The target is a DUF6891 domain-containing protein from Pseudomonadota.

Target sequence: MNEDEQYIADSIHLWVWSGYYTAEEMHEMVDDILEDGCDEAMLKALIEPELQRKREAQHSWAQQTDCDRLDAVFYQLHEEGICALGNAGYTMSDGFTEVAEAIHQAPDGHYHGYCFYHGQDVERSIQEGGLMLAFGALNDDPDIAMSVARRLVQALEAAGFAVQWDGTRKQRIDVAGFHWQRRS

Starting binder sequence: DREERIERLKEQIQQLEQRMKDLLEEIVDVENSDDDDEDDIDEIYDLQNQYELTYHLYAPKLKVYEELLQ

Predicted starting complex, target first:
């Protein structure tokens, strides 16, 4: 397996275990990153066996996973005017795009802040555990940004998460020991 | 009404444009300071994030505003 093929195979593993993508979507995602000299048929054949391994592992997961508890926290934050998005694009820039789109679709004044994790955060969570959350205000008011962060920490701790954060708006919030288990 | 909506949007756009300008100036000021420690890297990162969000709030509003003036 060459370097390009290994990258695609590693990506397939992360896509499967993320819980966000169907087999059909992953076939398309392989097409999007396939390079000349890659064995397309071999790479696509990795998808279904890995999905089967994940399905078997899901039987041993707790009834309510960390992903389930985080989703409940995010739902509550939306009702409080904090735009909370999971798997928001792949990068920080993508995450800001998705926040802006959600704000435009909401009634004026509904949101005052945001938080999110993006696709690279999901990948790191699968590989290493923990989960990094971005946060901020929709304007340039640092007091609002800090209020959002404090509310996010409070909600996460109330849901039973351990949180590490340096107390400044310059660092993201780490949900320490987060165990990525998202059912497909 | 339509004229009131256009005026509110113009004001929002102007505020966002001023925020982007101020953020870029602050980034330059931090980059040019004689304070060359790790705190500058974190401050620039935060300012860049604020700029990025501000731009994404701005660009769709500008597009809508321009369409309304046609």
């Amino acid at each position: 397996m060459n370097e390009d093929e290994q990258y695609i195979a590693d990506s397939i593993h992360l896509w499967v275990w993320s819980g966000y993508y169907t087999a059909e979507e992953m076939h398309e995602m392989v097409d999007d990153i396939l390079e000349d000299g890659c064995d397309e048929a071999m790479l696509k054949a990795l998808i279904e066996p890995e999905l089967q391994r994940k399905r078997e592992a899901q039987h041993s997961w707790a009834q309510q996973t960390d992903c389930d508890r985080l989703d409940a926290v995010f739902y509550q934050l939306h009702e409080e005017g904090i735009c909370a998005l999971g798997n928001a694009g792949y990068t920080m820039s993508d995450g800001f795009t998705e926040v802006a789109e959600a704000i435009h679709q909401a009634p004026d004044g509904h949101y005052h802040g945001y938080c999110f994790y993006h696709g690279q955060d999901v990948e790191r969570s699968i590989q290493e555990g923990g989960l990094m959350l971005a946060f901020g205000a929709l304007n340039d008011d640092p007091d609002i940004a800090m209020s959002v962060a404090r509310r996010l920490v409070q909600a996460l701790e109330a849901a039973g998460f351990a949180v590490q954060w340096d107390g400044t708006r310059k660092q993201r919030i780490d949900v320490a020991g987060f165990h990525w288990q998202r059912r497909s | 009404d339509r004229e009131e909506r256009i005026e509110r949007l113009k004001e929002q756009i102007q505020q966002l444009e001023q925020r982007m300008k101020d953020l870029l100036e602050e980034i330059v000021d931090v980059e040019n300071s004689d304070d060359d420690d790790e705190d500058d890297i974190d401050e620039i990162y935060d300012l860049q994030n604020q700029y990025e969000l501000t731009y994404h709030l701005y660009a769709p509003k500008l597009k809508v505003y321009e369409e309304l003036l046609q």

All structures and binding changes described here are a computational model's predictions, not experimental observations.

## Variant 1: L53D

Binder Leu53, on helix 2, rests against target Phe96, Tyr114 and Leu138. Here's what L53D does to this binder: it sharply lowers predicted affinity.

The model can no longer place the binder reliably. A likely reason is that burying a carboxylate among nonpolar groups costs it its water and offers little in return. Leu53 stays.

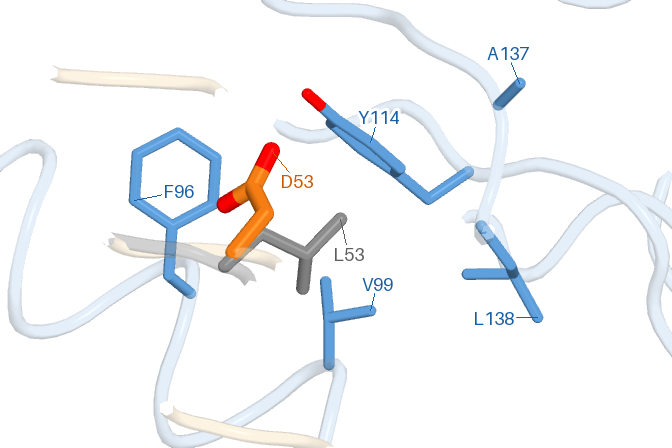
L53D laid onto the earlier pose near target Phe96, Tyr114 and Leu138, with the old side chain gray, the new one orange and target residues blue. Only one of the repeated predictions is pictured each time, with dashes for its possible hydrogen bonds; only those that persist from model to model count as bonds in the text.

## Variant 2: R19E+N49W

Binder Arg19, on helix 1, hydrogen-bonds to the backbone of target Leu138 and touches Asn139 and Asp140. Binder Asn49, on helix 2, meets target Phe96. The R19E+N49W variant is predicted to bind far worse and is dropped.

No dependable pose emerges. Glutamate may repel target Asp140, and tryptophan may be too bulky beside Phe96, but the two effects cannot be separated.

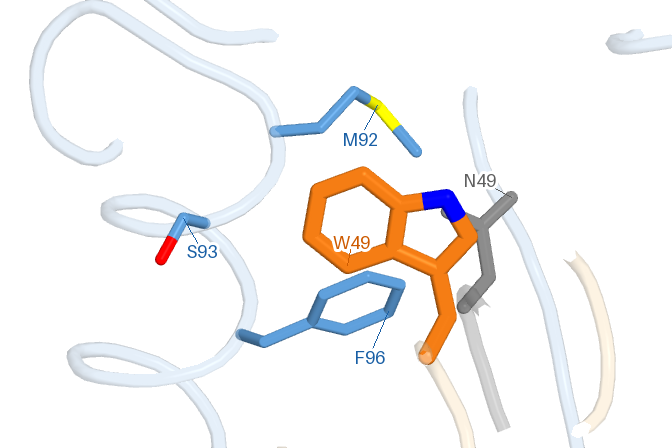
N49W with target Met92, Ser93 and Phe96.

## Variant 3: E43D+P60L

On binder helix 2, Glu43 touches target Lys170 and Pro60 touches target His104. Introduced into the binder, E43D+P60L gives an improved predicted affinity and becomes the running best.

Asp43 forms a salt bridge with Lys170, while Leu60 lies against target Ala100 and Glu101. Binder Leu53 also reaches target Val99, and binder Val64 reaches His104. Removing proline may regularize the helix, though either swap could account for the gain.

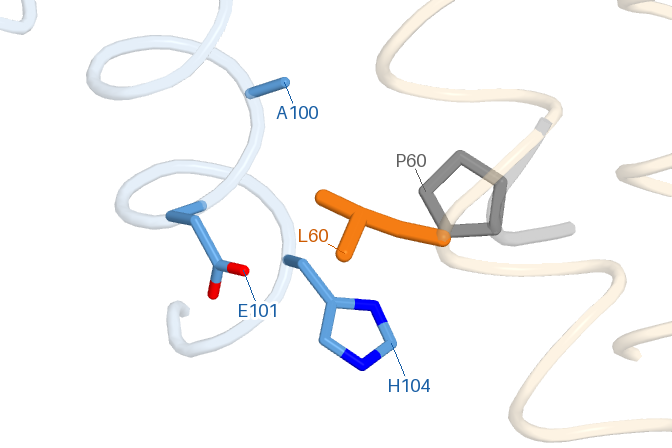
P60L with target Ala100, Glu101 and His104.

## Variant 4: L23R+Q50G+L53Y

Binder Leu23 has no lasting target contact, Gln50 hydrogen-bonds to the backbone of target Ala137, and Leu53 nestles among target Val99, Ala100, Tyr114 and Leu138. Against the running best, L23R+Q50G+L53Y is computed to be much worse.

The binding mode becomes uncertain. Tyrosine may overfill the space that leucine fits, while glycine removes a hydrogen-bonding side chain and tends to weaken helices. No single swap can be blamed, and none is kept.

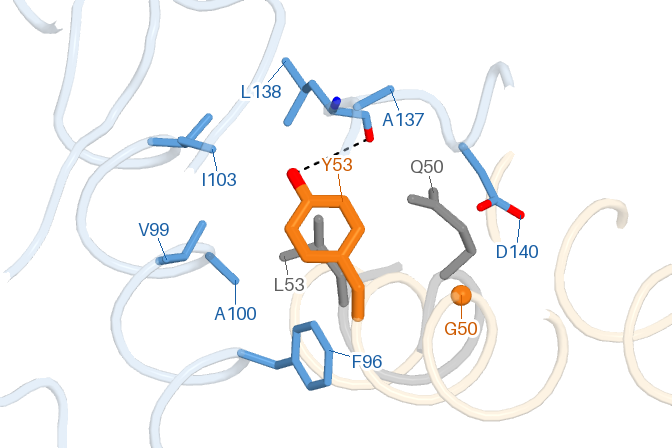
L53Y and Q50G with target residues including Phe96, Val99, Ala137 and Leu138.

## Variant 5: H56K

Binder His56 leans on target Phe96 and Thr97 and hydrogen-bonds to Thr97. Consider H56K, which the model expects to improve binding.

Lys56 preserves those contacts and adds hydrogen bonds to the side chain and backbone of target Ser93. Its flexible hydrocarbon stem probably lets it cover Phe96 while its amino group reaches oxygens that histidine misses. This variant becomes the running best.

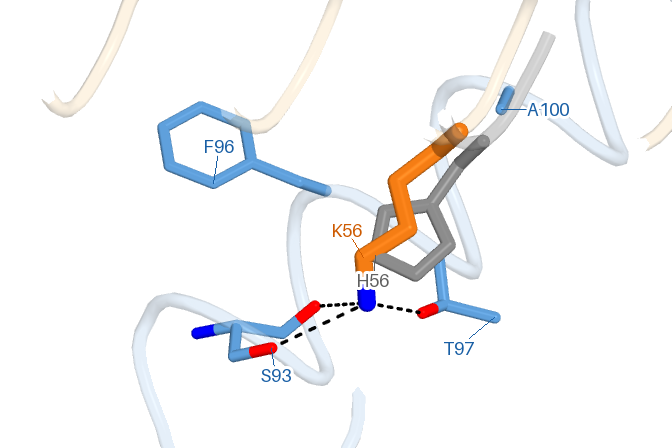
H56K with target Ser93, Phe96, Thr97 and Ala100.

## Variant 6: D1S

Asp1, at the binder's N-terminus, makes no persistent contact with the target. The predicted effect of D1S on binding is neutral.

Ser1 makes none either, so this end of the chain appears to matter little for recognition. The swap is not carried forward.

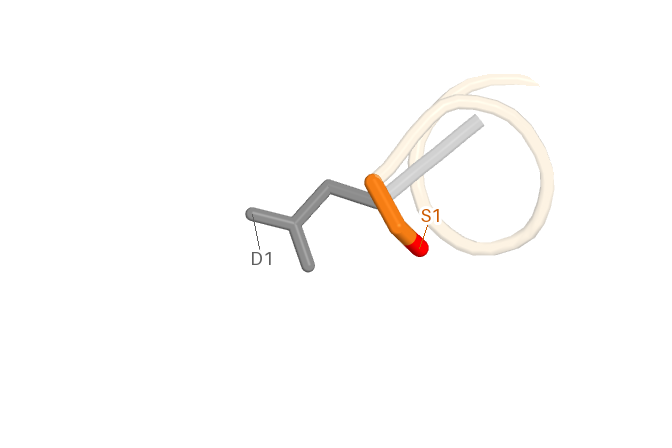
D1S, with the old binder laid onto the new pose and no target residue close enough to draw.

## Variant 7: R19A+K56Q+L60I

Binder Arg19 now touches target Asn139, Lys56 engages target Ser93, Phe96 and Thr97, and Leu60 covers target Ala100, Glu101 and His104. Here's what R19A+K56Q+L60I does: it leaves predicted affinity about the same.

Ala19 loses touch with the target and Gln56 holds only Thr97, whereas Ile60 retains leucine's partners. Elsewhere, binder Gln50 bonds to the backbone of target Leu138, and binder Leu23 meets target Asp140, although binder Glu26 brings a like charge near that aspartate. Gains and losses may cancel. The running best stands.

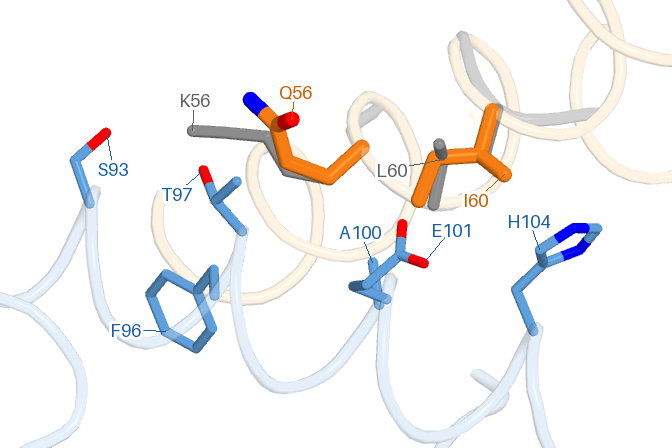
K56Q and L60I with target Ser93, Phe96, Thr97, Ala100, Glu101 and His104.

## Variant 8: L23Q

Binder Leu23, on helix 1, only grazes target Asp140. The L23Q variant shows no real gain or loss in modelled binding.

Gln23 hydrogen-bonds to Asp140, and binder Arg19 also contacts that residue. A new hydrogen bond may merely replace one made with water, leaving little net benefit. Leu23 is retained.

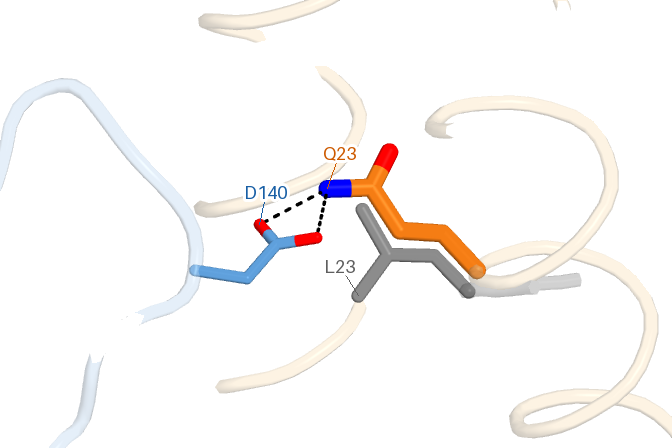
L23Q with target Asp140.

## Variant 9: L16H+R19L

On binder helix 1, Leu16 makes no regular target contact, and Arg19 lies against target Asn139. Introduced together, L16H+R19L give a compromised predicted affinity and are discarded.

His16 stays off the target, and Leu19 touches target Asp140. Losing arginine is an incomplete explanation, since the variant containing R19A holds level. Leucine may suit the acidic neighbor poorly, or histidine may disturb the binder's own packing. The contacts do not settle it.

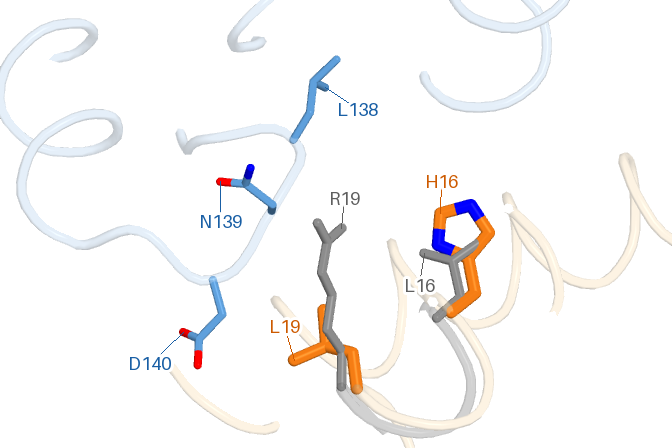
R19L and L16H with target Leu138, Asn139 and Asp140.

## Variant 10: D42E+K56E

Binder Asp42 touches target Lys170, while Lys56 bonds to target Ser93 and Thr97 and lies across Phe96. Compared with the running best, D42E+K56E is predicted to bind worse and is set aside.

Glu42 still meets Lys170, but Glu56 keeps only Thr97. Gln56 sheds the same partners in a variant that holds level, so negative charge may be the additional problem on this target helix, which carries Asp94 and Glu101. A contribution from D42E remains possible.

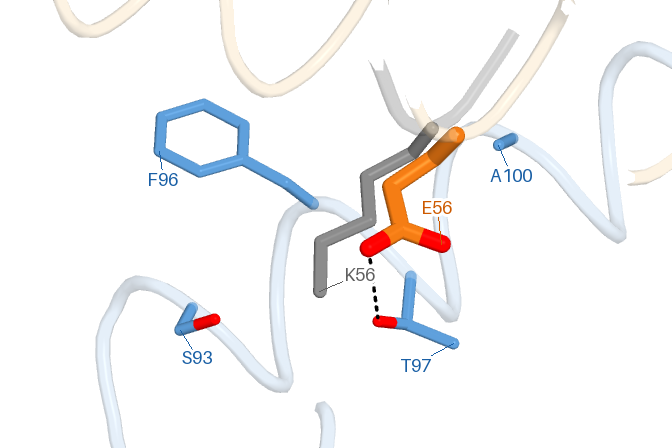
K56E with target Ser93, Phe96, Thr97 and Ala100.

## Variant 11: Y45W

Binder Tyr45, on helix 2, rests on target Lys170. Consider Y45W, which improves binding in the model.

Trp45 keeps Lys170 and also reaches target Arg172. The broader indole ring probably offers more surface to these long, positively charged side chains, which often lie favorably against aromatic faces. The swap joins the running best.

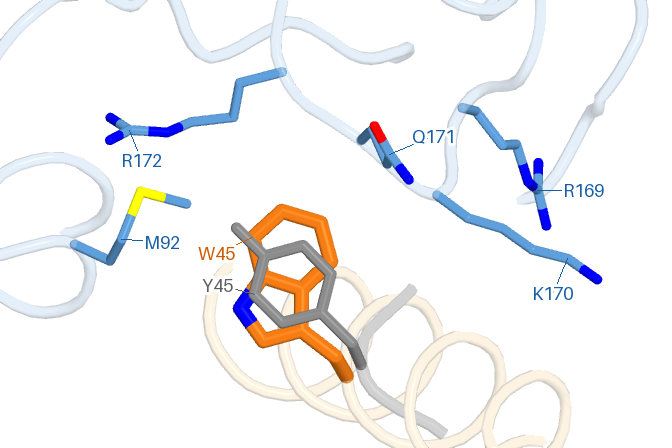
Y45W with target Met92, Arg169, Lys170 and Arg172.

## Variant 12: E7A+D46V+E52D

Binder Glu7 has no sustained target contact. Binder Asp46 forms a salt bridge with target Arg169, and Glu52 bonds to target Ser93 and touches Phe96. The computed effect of E7A+D46V+E52D on binding is positive, and all are carried forward.

Ala7 remains off the interface. Val46 trades the salt bridge for packing against target Arg169 and Lys170, and Asp52 keeps the Ser93 bond and Phe96 contact. Binder Arg19 gains a salt bridge to target Asp140, and binder Gln50 bonds to the backbone of target Asn139. Covering the hydrocarbon stems of charged residues may outweigh an exposed ion pair, but no swap is tested alone.

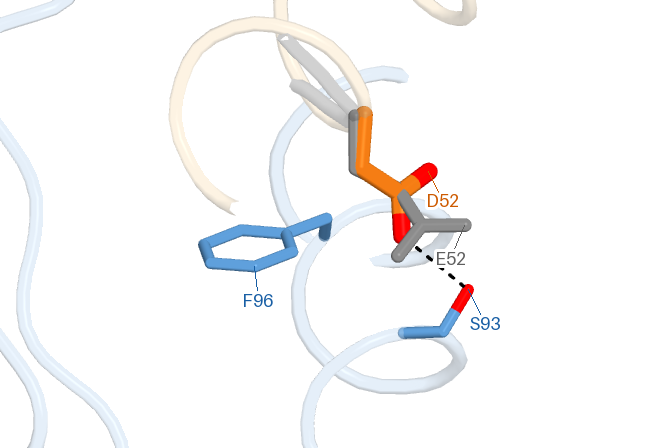
E52D with target Ser93 and Phe96.

## Variant 13: L23A+V46A+N49S

Binder Leu23 contacts target Asp140, Val46 contacts target Arg169 and Lys170, and Asn49 contacts target Phe96. Here's what L23A+V46A+N49S does to this binder: it greatly lowers expected affinity.

Ala23 no longer reaches the target, while Ala46 and Ser49 just brush Arg169 and Phe96, respectively. Binder Trp45 also loses target Met92, Asp52 loses its bond to target Ser93, and Leu60 loses target Ala100. Shrinking these side chains together seems to loosen the wider interface. The variant is dropped.

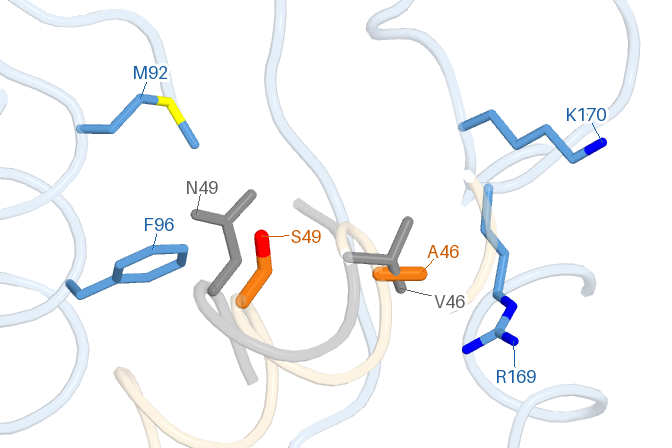
V46A and N49S with target Met92, Phe96, Arg169 and Lys170.

## Variant 14: D42G+D43S+L57N

Binder Asp42 touches target Lys170, Asp43 forms a salt bridge with it, and Leu57 sits against target Ala100 and Ile103. The D42G+D43S+L57N variant is predicted to bind about equally well and is not adopted.

Gly42 and Ser43 hardly reach Lys170, and Asn57 keeps only Ala100. Binder Trp45 regains target Arg172, a contact that comes and goes between models. This may compensate, or the lost contacts may simply contribute little.

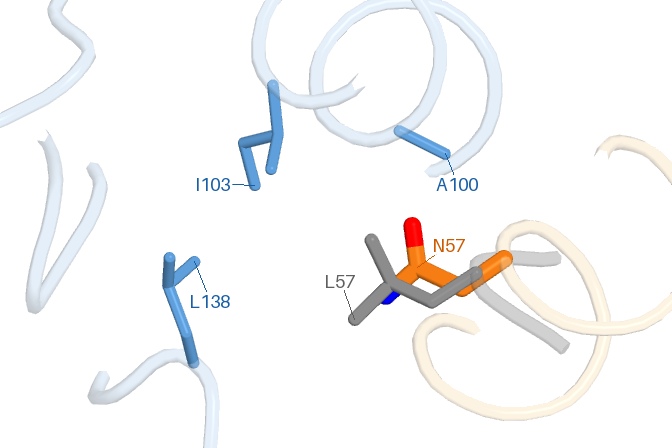
L57N with target Ala100, Ile103 and Leu138.

## Variant 15: A59L

Binder Ala59, on helix 2, has no consistent partner on the target. Introduced into the binder, A59L leaves computed affinity essentially conserved.

Leu59 finds no partner either, presumably because this position faces away from the interface. Ala59 stays.

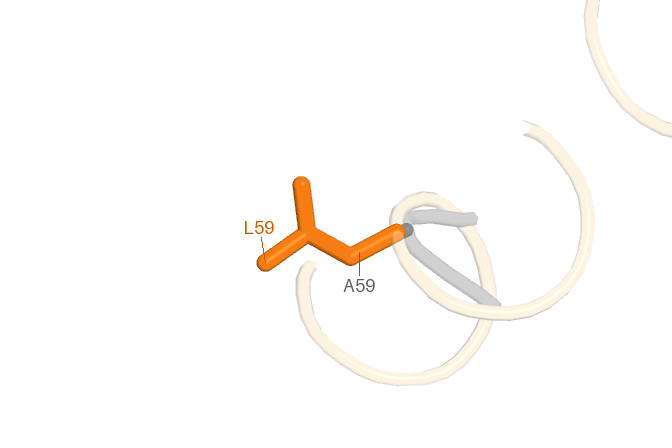
A59L, with no target residue close enough to draw.

## The final design and the target's preferences

The best design overall is variant 12, carrying E7A+E43D+Y45W+D46V+E52D+H56K+P60L. It is predicted to bind far better than the starting binder, with a confidently modelled interface.

Final sequence: DREERIARLKEQIQQLEQRMKDLLEEIVDVENSDDDDEDDIDDIWVLQNQYDLTYKLYALKLKVYEELLQ

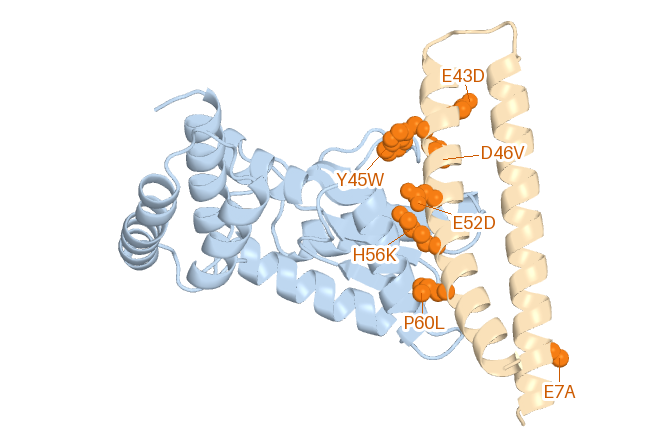
The final complex, with the target pale blue, the binder pale orange and side chains that differ from the start as orange spheres.

The predictions favor an interface carried by binder helix 2, with Leu53 filling the nonpolar patch of target Phe96, Val99, Ala100, Tyr114 and Leu138. Single swaps support lysine at binder position 56, reaching target Ser93 and Thr97, and tryptophan at 45, which finally lies against target Met92 and Lys170.

Evidence from combined swaps is less direct. It favors an aliphatic side chain at binder position 60 over target Ala100, Glu101 and His104, valine at 46 against target Arg169 and Lys170, and aspartate at 52 bonding to target Ser93. Binder Asn49 adds contact with target Phe96, while binder Arg19 and Gln50 provide polar partners for the target loop from Leu138 to Asp140. Binder positions 42, 43 and 57 appear more tolerant, and the swaps at 1 and 59 make little difference.

The predictions argue most clearly against aspartate at binder position 53, and against shrinking 23, 46 and 49 together. Glutamate at 19 or 56, bulky aromatics at 49 or 53, glycine at 50 and the L16H+R19L pair also warrant caution, although these appear only in combinations.